An aspartate in a loop of CutA, the divalent-cation tolerance protein from Armatimonadota, served as the landmark of this binding site, with a tyrosine beside it and strands bearing aromatic and acidic side chains nearby. The binder was a nanobody, numbered here sequentially along its chain. Every structure and every change in binding was computed, not measured.

The target: MLALYYLTFSQPDQAQAVAHDLLREKVAVCTNWFPITCAYLWEGAVQQESETVLIVKARAGVREQIEAIARRHIDYTHFVGEIPLASVNADFAGWLTRELGG

The starting nanobody: QVQLVESVGGLVQPGDSLRLSCAASGPTDEIKATAWFRQVPGKEREFVSHISRRGIISYADSVEGRFTISRDSAKRTVYLQMNTLAPEDTAAYYCAAGLEKFPHWSRPKFYKSWGQGTLVTVSS

In silico complex, binder last:
């Protein structure tokens, strides 16, 4: 079973460093990152900041491992979520299986 | 309440180095991040550098490669080593402590405790 992981970071170099660790350690087969605007509540008031999203394409069930790798680079509260995929095109799923060993 | 005291700054020449310290007292185990900001009169405080509780470090682009932040946890002190100082580094320098793990460490409003500031003057 495959999943996407949605991670937020305050800076793009943090997302890049995490992505490279995930690929090097064969936790993920592919990553994407892009800038976003984030609006959020802090002590009851609306805040708005620039952030970076990292999308990770991997097996389902590795959220805690991904979070542990992210913690090497950041020490703040951020979102790490698993999005299970109902299906994935066969060519991509085959590639992921070959790269991650099964 | 966390209290912060900066070391005495100084008057230096361009190209000189200076080391600032920020000594923390009170419930310092509540500190999640320590940062340096600087302020030129009439302007808003500018982010300089931060160090998180676990040692993650960031720098403003204008000081990266010249300034180094470090921490001595046993002395409850954070340092700012400022090398290759230029007249544009002239400012009041403040240390600040955040009590939450917030992602936007460059924003002054997320820091709860502040030192009184110390003046660094680099002659022109």
């Amino acid at each position: 079973m495959l999943a996407l992981y949605y991670l937020t970071f305050s800076q793009p170099d943090q997302a890049q460093a995490v992505a490279h660790d995930l690929l090097r350690e064969k936790v993920a087969v592919c990553t994407n990152w892009f800038p976003i605007t984030c609006a959020y509540l802090w002590e009851g008031a609306v805040q708005q900041e620039s952030e970076t999203v990292l999308i990770v394409k991997a097996r389902a069930g590795v959220r805690e491992q991904i979070e542990a790798i992210a913690r090497r680079h950041i020490d703040y509260t951020h979102f790490v979520g698993e999005i299970p995929l109902a299906s994935v095109n066969a060519d991509f799923a085959g590639w992921l299986t070959r790269e991650l060993g099964g | 309440q966390v209290q912060l005291v900066e070391s005495v700054g100084g008057l230096v020449q361009p190209g000189d180095s200076l080391r600032l310290s920020c000594a923390a007292s009170g419930p310092t185990d509540e500190i999640k991040a320590t940062a340096w900001f600087r302020q030129v009169p009439g302007k808003e405080r500018e982010f300089v550098s931060h160090i998180s509780r676990r040692g993650i470090i960031s720098y403003a682009d204008s000081v990266e490669g010249r300034f180094t932040i470090s921490r001595d946890s046993a002395k409850r002190t954070v340092y700012l080593q400022m090398n290759t100082l230029a007249p544009e580094d002239t400012a009041a320098y403040y240390c600040a402590a955040g009590l939450e793990k917030f992602p936007h460490w460059s924003r002054p409003k997320f820091y709860k405790s502040w030192g009184q500031g110390t003046l660094v003057t680099v002659s022109s």

At the start, the nanobody's CDR2 loop met that aspartate, Asp75, through Ser52 and Arg54, while Ile56 leaned on target His73 and Ile74. CDR3 covered the rest, from target Asp75, Tyr76 and Ser10 across to Tyr40, Trp42, Glu49 and Glu51. Each trial mutated the running best, beginning with this design.

Trial 1 changed alanine 33 to serine, histidine 104 to phenylalanine and phenylalanine 110 to tyrosine. Under these mutations, predicted affinity went up, and all three were carried forward. Tyr110 still rested on target Trp42, but also lay against Tyr40 and Glu49 and hydrogen bonded to both. Phe104 kept the histidine's packing while giving up a hydrogen bond to target Glu51, and position 33 had no lasting contact either way. The new hydroxyl looked like the useful addition, though it was not tested alone.

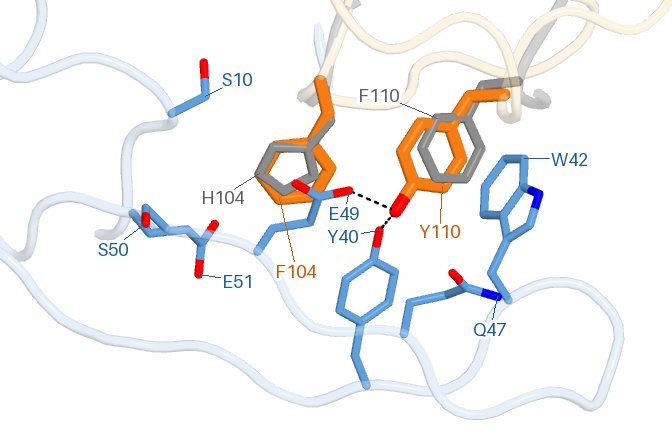
Histidine 104 to phenylalanine and phenylalanine 110 to tyrosine, old side chains gray and new orange, with target Tyr40, Trp42, Glu49 and Glu51 in blue. These views use one predicted model apiece and draw its polar contacts as dashes; a bond that most other predictions lack is treated as absent in the text.

Trial 2 took arginine 54 to glutamine, glutamate 100 to tyrosine and tyrosine 110 to arginine. If these were made, the prediction ran, binding would be severely compromised. The nanobody could not be placed reliably, so only the old contacts offered clues. Arg54 had formed a salt bridge with target Asp75, and Glu100 and Tyr110 had both touched Trp42, so both ends of the interface were disturbed together.

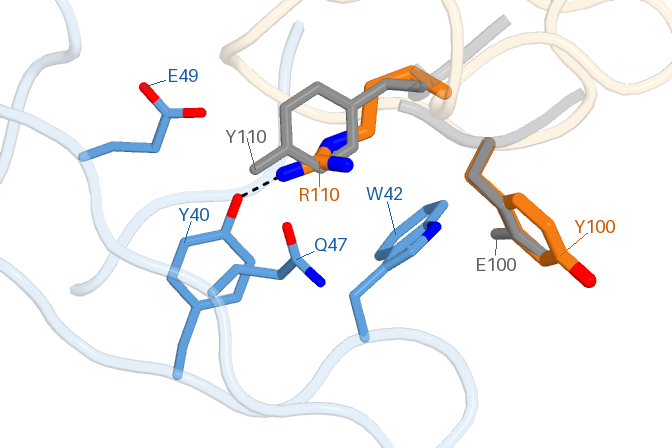
Tyrosine 110 to arginine and glutamate 100 to tyrosine, with target Tyr40 and Trp42.

Trial 3 brought lysine 101 to arginine, proline 103 to arginine, tryptophan 105 to tyrosine and serine 106 to arginine. Introduced together, they were a predicted improvement, giving a new running best. Arg103 preserved the proline's backbone hydrogen bond to target Ser10 and added a salt bridge to Glu51, a plausible gain on this acidic surface. Arg101 retained the lysine's contacts and also bonded to the backbone of target Asp75. Tyr105 stayed on target Tyr76 and hydrogen bonded to Gln14, leaving Gln11 to Arg106, where serine had made no regular contact.

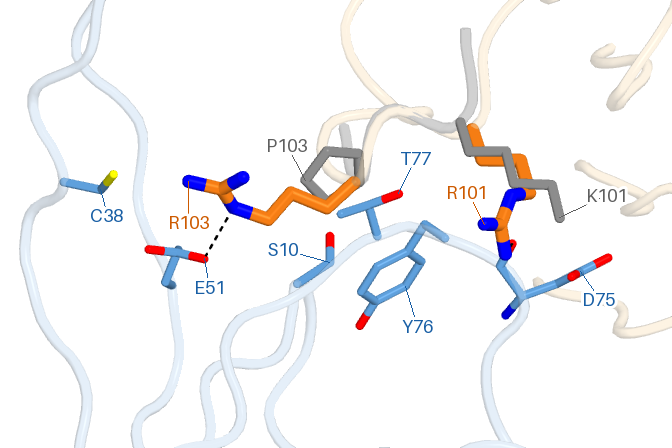
Lysine 101 to arginine and proline 103 to arginine, with target Glu51, Asp75 and Tyr76.

In trial 4, under arginine 54 to aspartate and lysine 112 to arginine, computed affinity fell sharply. Arg112 maintained the salt bridge to target Glu43, which pointed suspicion at position 54. There, arginine had paired with target Asp75 and donated hydrogen bonds to the backbone of Arg71 and Ile74. Aspartate lost those interactions and set one negative charge beside another.

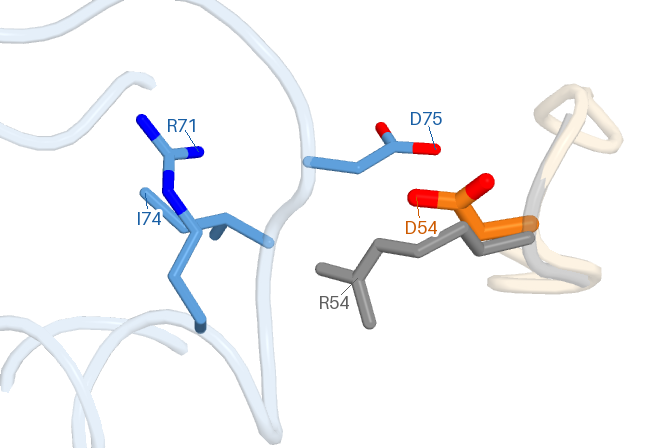
Arginine 54 to aspartate, with target Arg71, Ile74 and Asp75.

Trial 5 combined arginine 53 to tyrosine, arginine 54 to threonine, tyrosine 105 to isoleucine and arginine 106 to glutamate. Were these made, binding would be expected to suffer badly. Tyr53 settled against target Asp75 and Thr54 hydrogen bonded to it, but the salt bridges from binder positions 54 and 101 disappeared. Ile105 let go of target Gln14 and Tyr76, and Glu106 only grazed Gln11. Neutral contacts around the aspartate apparently could not cover so many losses.

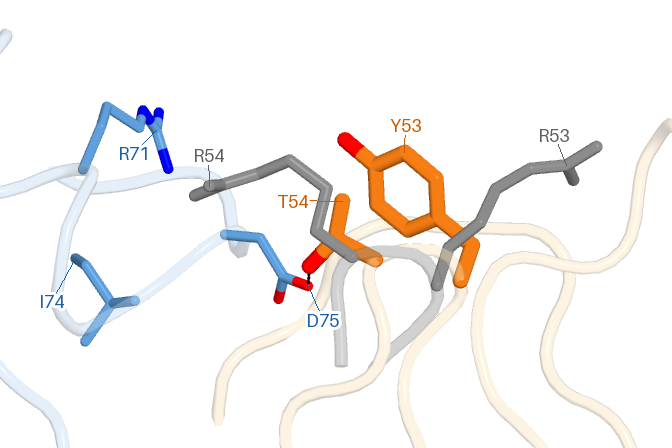
Arginine 54 to threonine and arginine 53 to tyrosine, with target Arg71, Ile74 and Asp75.

In trial 6, arginine 103 to tyrosine and phenylalanine 104 to asparagine were a major setback for modelled binding. Tyr103 made new contacts with target Phe9, but offered Glu51 a hydrogen bond in place of a salt bridge. Asn104 hydrogen bonded to target Tyr40 yet no longer packed against it or Glu51. The lost charge, the lost ring at 104, or both may have outweighed the additions.

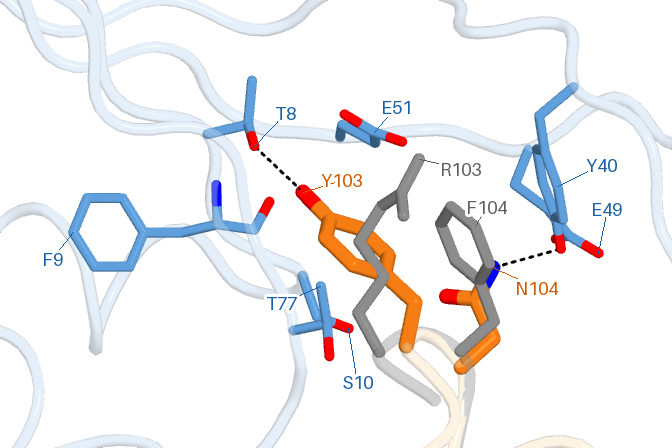
Arginine 103 to tyrosine and phenylalanine 104 to asparagine, with target Phe9, Tyr40 and Glu51.

Trial 7 changed phenylalanine 104 to tyrosine and tyrosine 105 to phenylalanine, and predicted affinity went down. In effect, a hydroxyl moved from one ring to the next. Both rings held their packing, but position 104 gained a hydrogen bond to target Glu51 while 105 lost its bond to Gln14. Perhaps the Gln14 bond was worth more, or burying a hydroxyl at 104 carried a cost.

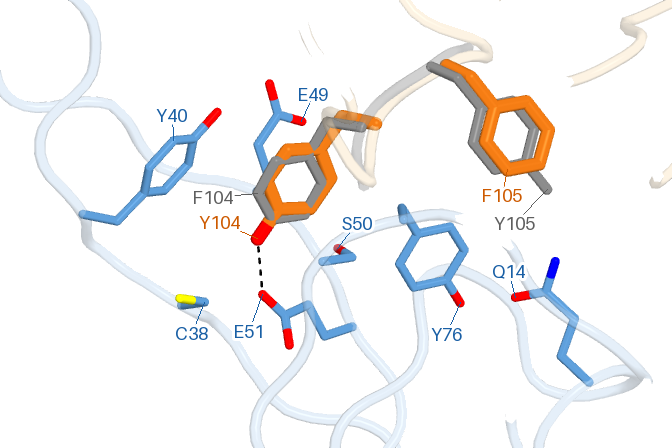
Phenylalanine 104 to tyrosine and tyrosine 105 to phenylalanine, with target Gln14, Glu51 and Tyr76.

Trial 8 took phenylalanine 102 to leucine, arginine 106 to lysine, arginine 107 to proline and tyrosine 110 to phenylalanine. With these in place, binding would be greatly weakened, according to the prediction. No trustworthy arrangement of the complex emerged. Chemically, though, proline could not replace Arg107's salt bridge to target Glu49, and phenylalanine lacked the hydroxyl that Tyr110 had offered to Tyr40 and Glu49.

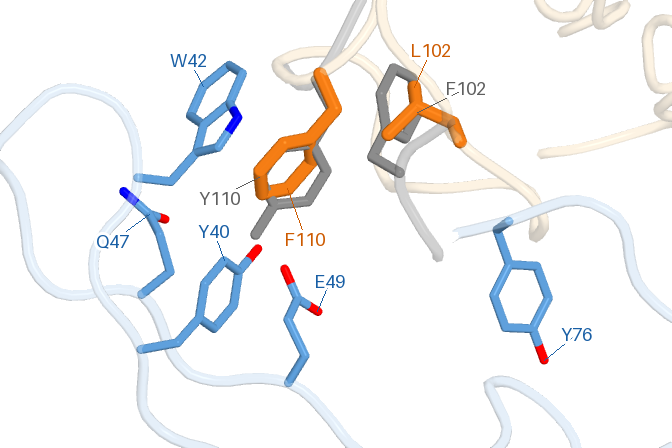
Tyrosine 110 to phenylalanine and phenylalanine 102 to leucine, overlaid on the earlier pose, with target Tyr40, Glu49 and Tyr76.

Introduced in trial 9, isoleucine 56 to glutamine and arginine 101 to threonine were a heavy blow to predicted binding. Gln56 covered the same stretch as isoleucine, target His73 to Asp75. Thr101 still touched that loop, but lost the salt bridge to target Asp75 and the backbone pairing with Thr77. Binder Arg54 also lost its hold on target Arg71, suggesting that the grip on the whole loop had loosened.

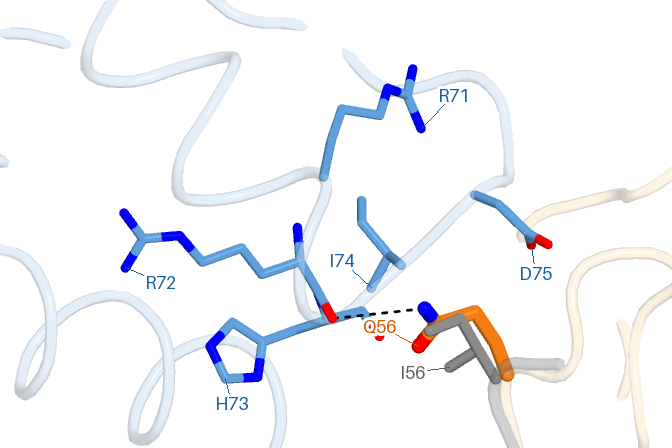
Isoleucine 56 to glutamine, with target His73, Ile74 and Asp75.

Under trial 10's mutations, serine 52 to glutamine and tyrosine 110 to isoleucine, computed affinity dropped steeply. The small serine had hydrogen bonded to target Asp75, whereas glutamine merely brushed Tyr76 and Thr77. Ile110 reproduced none of the tyrosine's contacts with target Tyr40, Trp42 and Glu49. The nanobody shifted on its target, perhaps because both CDR2 and CDR3 had lost a foothold.

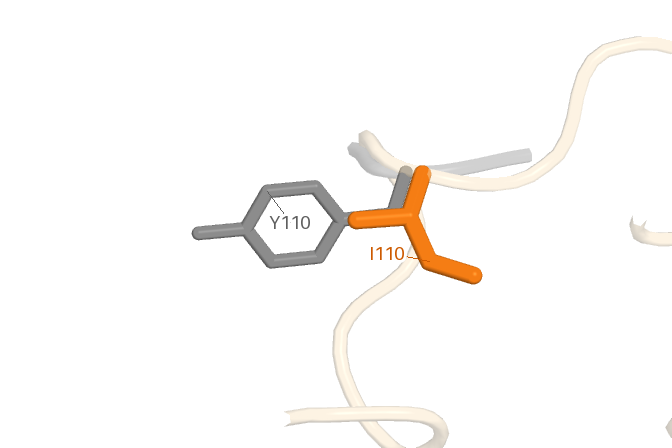
Tyrosine 110 to isoleucine, with the old binder overlaid on the new pose and no target residue near enough to draw.

Trial 11 paired arginine 54 to glutamate with arginine 103 to histidine. If both were made, binding would be expected to deteriorate greatly. Glu54 hardly reached target Asp75, as one might expect of like charges. His103 fitted against target Thr8, Phe9 and Ser10 and hydrogen bonded to Glu51, but without the salt bridge. Each mutation had removed a positive partner from a target carboxylate, a likely reason for the decline.

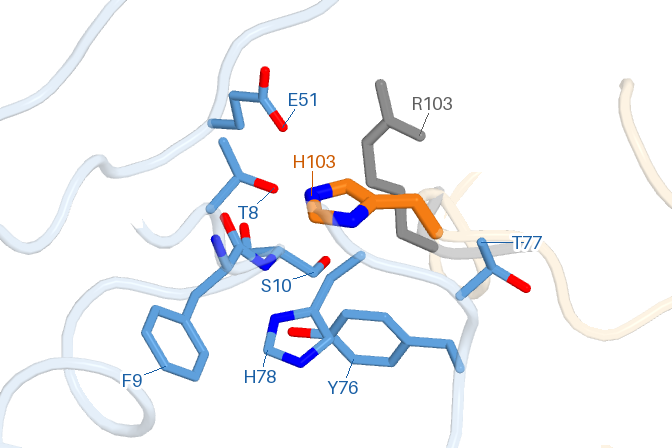
Arginine 103 to histidine, with target Thr8, Phe9, Ser10 and Glu51.

In trial 12, phenylalanine 104 to aspartate and tyrosine 105 to leucine were a large predicted setback. The placement was too uncertain to read new contacts from. Phe104 had lain against target Glu49 and Glu51, where an aspartate would probably be repelled, and leucine could not supply Tyr105's hydrogen bond to target Gln14.

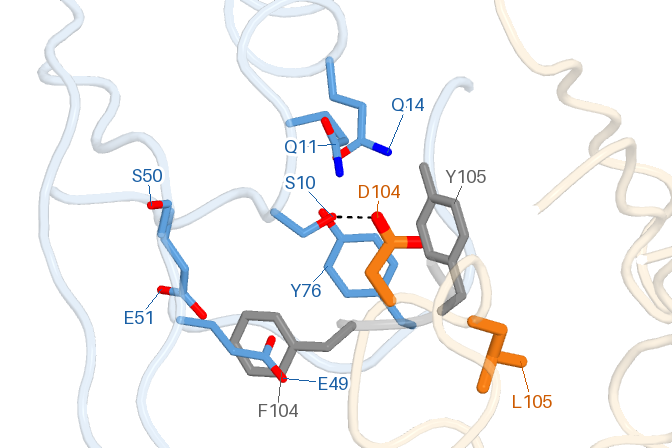
Phenylalanine 104 to aspartate and tyrosine 105 to leucine, with target Gln14, Glu49, Glu51 and Tyr76.

Trial 13 changed phenylalanine 104 to valine and lysine 112 to arginine, and modelled affinity went far down. Where the ring had spanned target Tyr40, Glu49 and Glu51, valine reached only Glu49, suggesting that hydrophobicity without size was insufficient. This time, however, Arg112 also lost the salt bridge to target Glu43, so the blame could not be assigned cleanly.

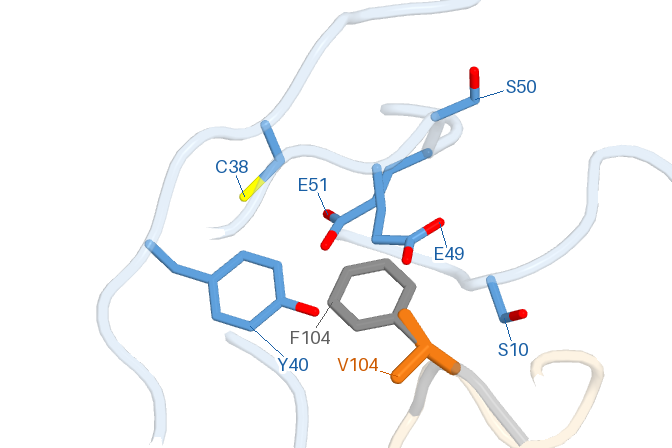
Phenylalanine 104 to valine, with target Tyr40, Glu49 and Glu51.

Trial 14 took serine 58 to aspartate and leucine 99 to aspartate. If these were made, the prediction said, binding would be improved, and the variant became the running best. Neither original residue had touched the target consistently, nor did Asp99. Asp58 sat near the like charge of target Asp13, and binder Arg101 lost its salt bridge to Asp75. The contacts did not explain this gain.

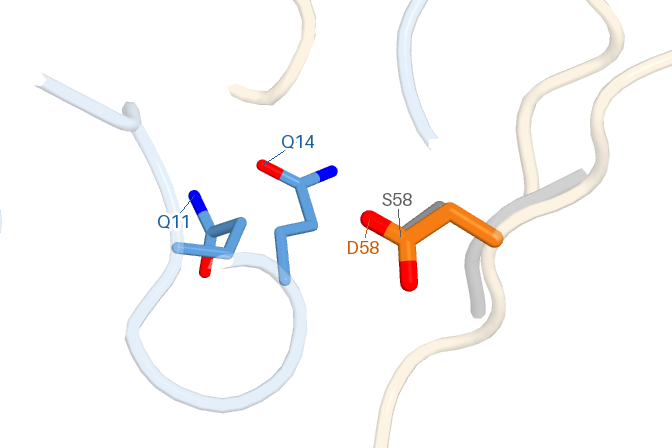
Serine 58 to aspartate, with target Gln11 and Gln14.

Trial 15 introduced arginine 54 to tyrosine, glutamate 100 to asparagine, arginine 103 to leucine and lysine 112 to arginine. Together they were a severe setback for computed binding. Tyr54 simply rested on target Asp75, and Leu103 kept the backbone bond to Ser10 but abandoned Glu51. Asn100 removed a negative charge near target Asp75, and Arg112 still paired with Glu43, so the lost arginines seemed the likeliest cause.

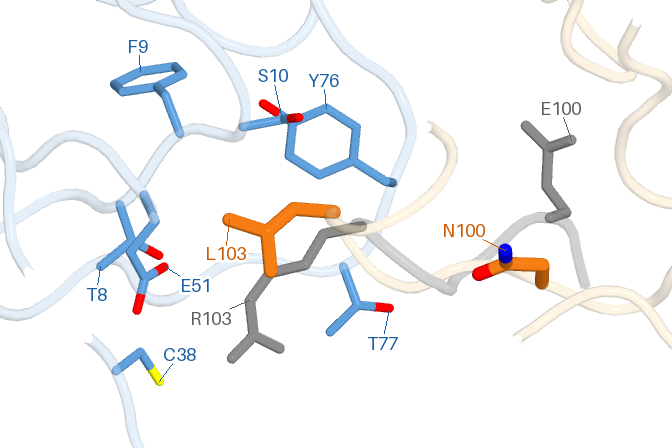
Arginine 103 to leucine and glutamate 100 to asparagine, with target Ser10, Glu51 and Tyr76.

In trial 16, under arginine 53 to histidine, phenylalanine 104 to leucine and lysine 109 to arginine, predicted affinity fell a long way. Position 53 still only skimmed target Asp75, and 109 kept its hydrogen bond to Gln47. Leu104, though, lost the ring's contacts with target Ser10 and Glu51, while binder Tyr110 parted from Gln47 and Glu49. The phenylalanine may have helped seat that tyrosine.

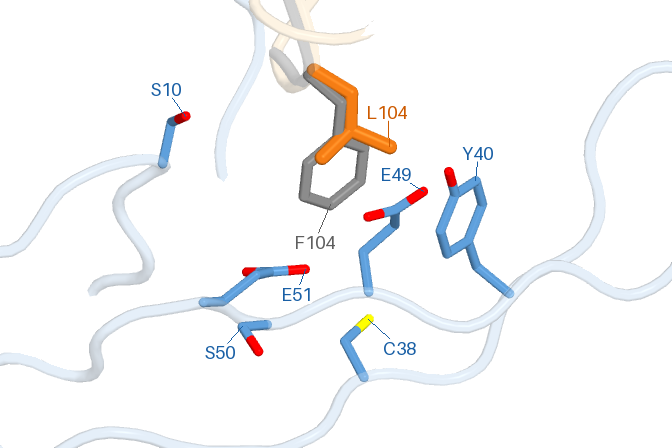
Phenylalanine 104 to leucine, with target Ser10, Tyr40, Glu49 and Glu51.

Trial 17 combined arginine 103 to aspartate, phenylalanine 104 to glutamine, tyrosine 110 to serine and lysine 112 to glutamine. Were these made, binding would be expected to weaken drastically. No dependable complex was found. The mutations had removed the rings lying on target Tyr40 and the positive partners of Glu51 and Glu43, probably leaving little to hold the strands.

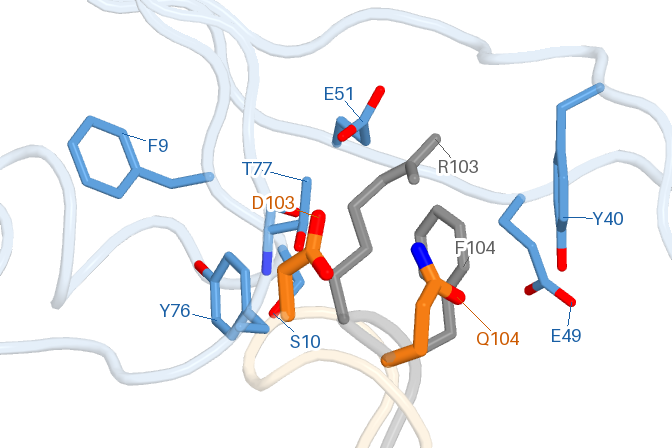
Arginine 103 to aspartate and phenylalanine 104 to glutamine, overlaid on the earlier pose, with target Tyr40, Glu49 and Glu51.

The best design overall therefore came from trial 14, and also carried the mutations of trials 1 and 3. Its interface was modelled with confidence, and its predicted binding was far better than the starting nanobody's.

Its sequence: QVQLVESVGGLVQPGDSLRLSCAASGPTDEIKSTAWFRQVPGKEREFVSHISRRGIIDYADSVEGRFTISRDSAKRTVYLQMNTLAPEDTAAYYCAAGDERFRFYRRPKYYKSWGQGTLVTVSS

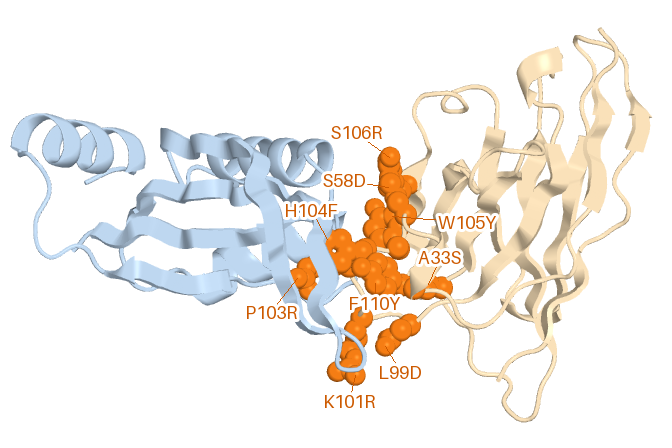
The final complex, target pale blue and binder pale orange, with side chains that differ from the start as orange spheres.

So what did this target want? The predictions favored positive side chains facing its carboxylates, above all binder Arg54 at target Asp75 and the neighboring backbone, and Arg103 at Glu51. They also favored aromatic rings in CDR3: phenylalanine at 104 across target Tyr40, Glu49 and Glu51, tyrosine at 110 on Trp42 and bonded to Tyr40 and Glu49, and tyrosine at 105 on Tyr76 and bonded to Gln14. In support, the best design kept a small hydrogen-bonding serine at 52, Arg101's backbone pairing with target Thr77, and salt bridges from Arg107 and Lys112 to target Glu49 and Glu43.

The predictions disfavored variants with neutral or acidic residues at 54 or 103, nonaromatic ones at 104 or 105, or a replacement for Tyr110, although mutations always came in groups, so each preference remained an inference. Added acids were accepted at binder positions 58 and 99, outside the packed interface. Within it, the predictions favored keeping the arginines paired and the rings in place, even over substitutes that made new contacts.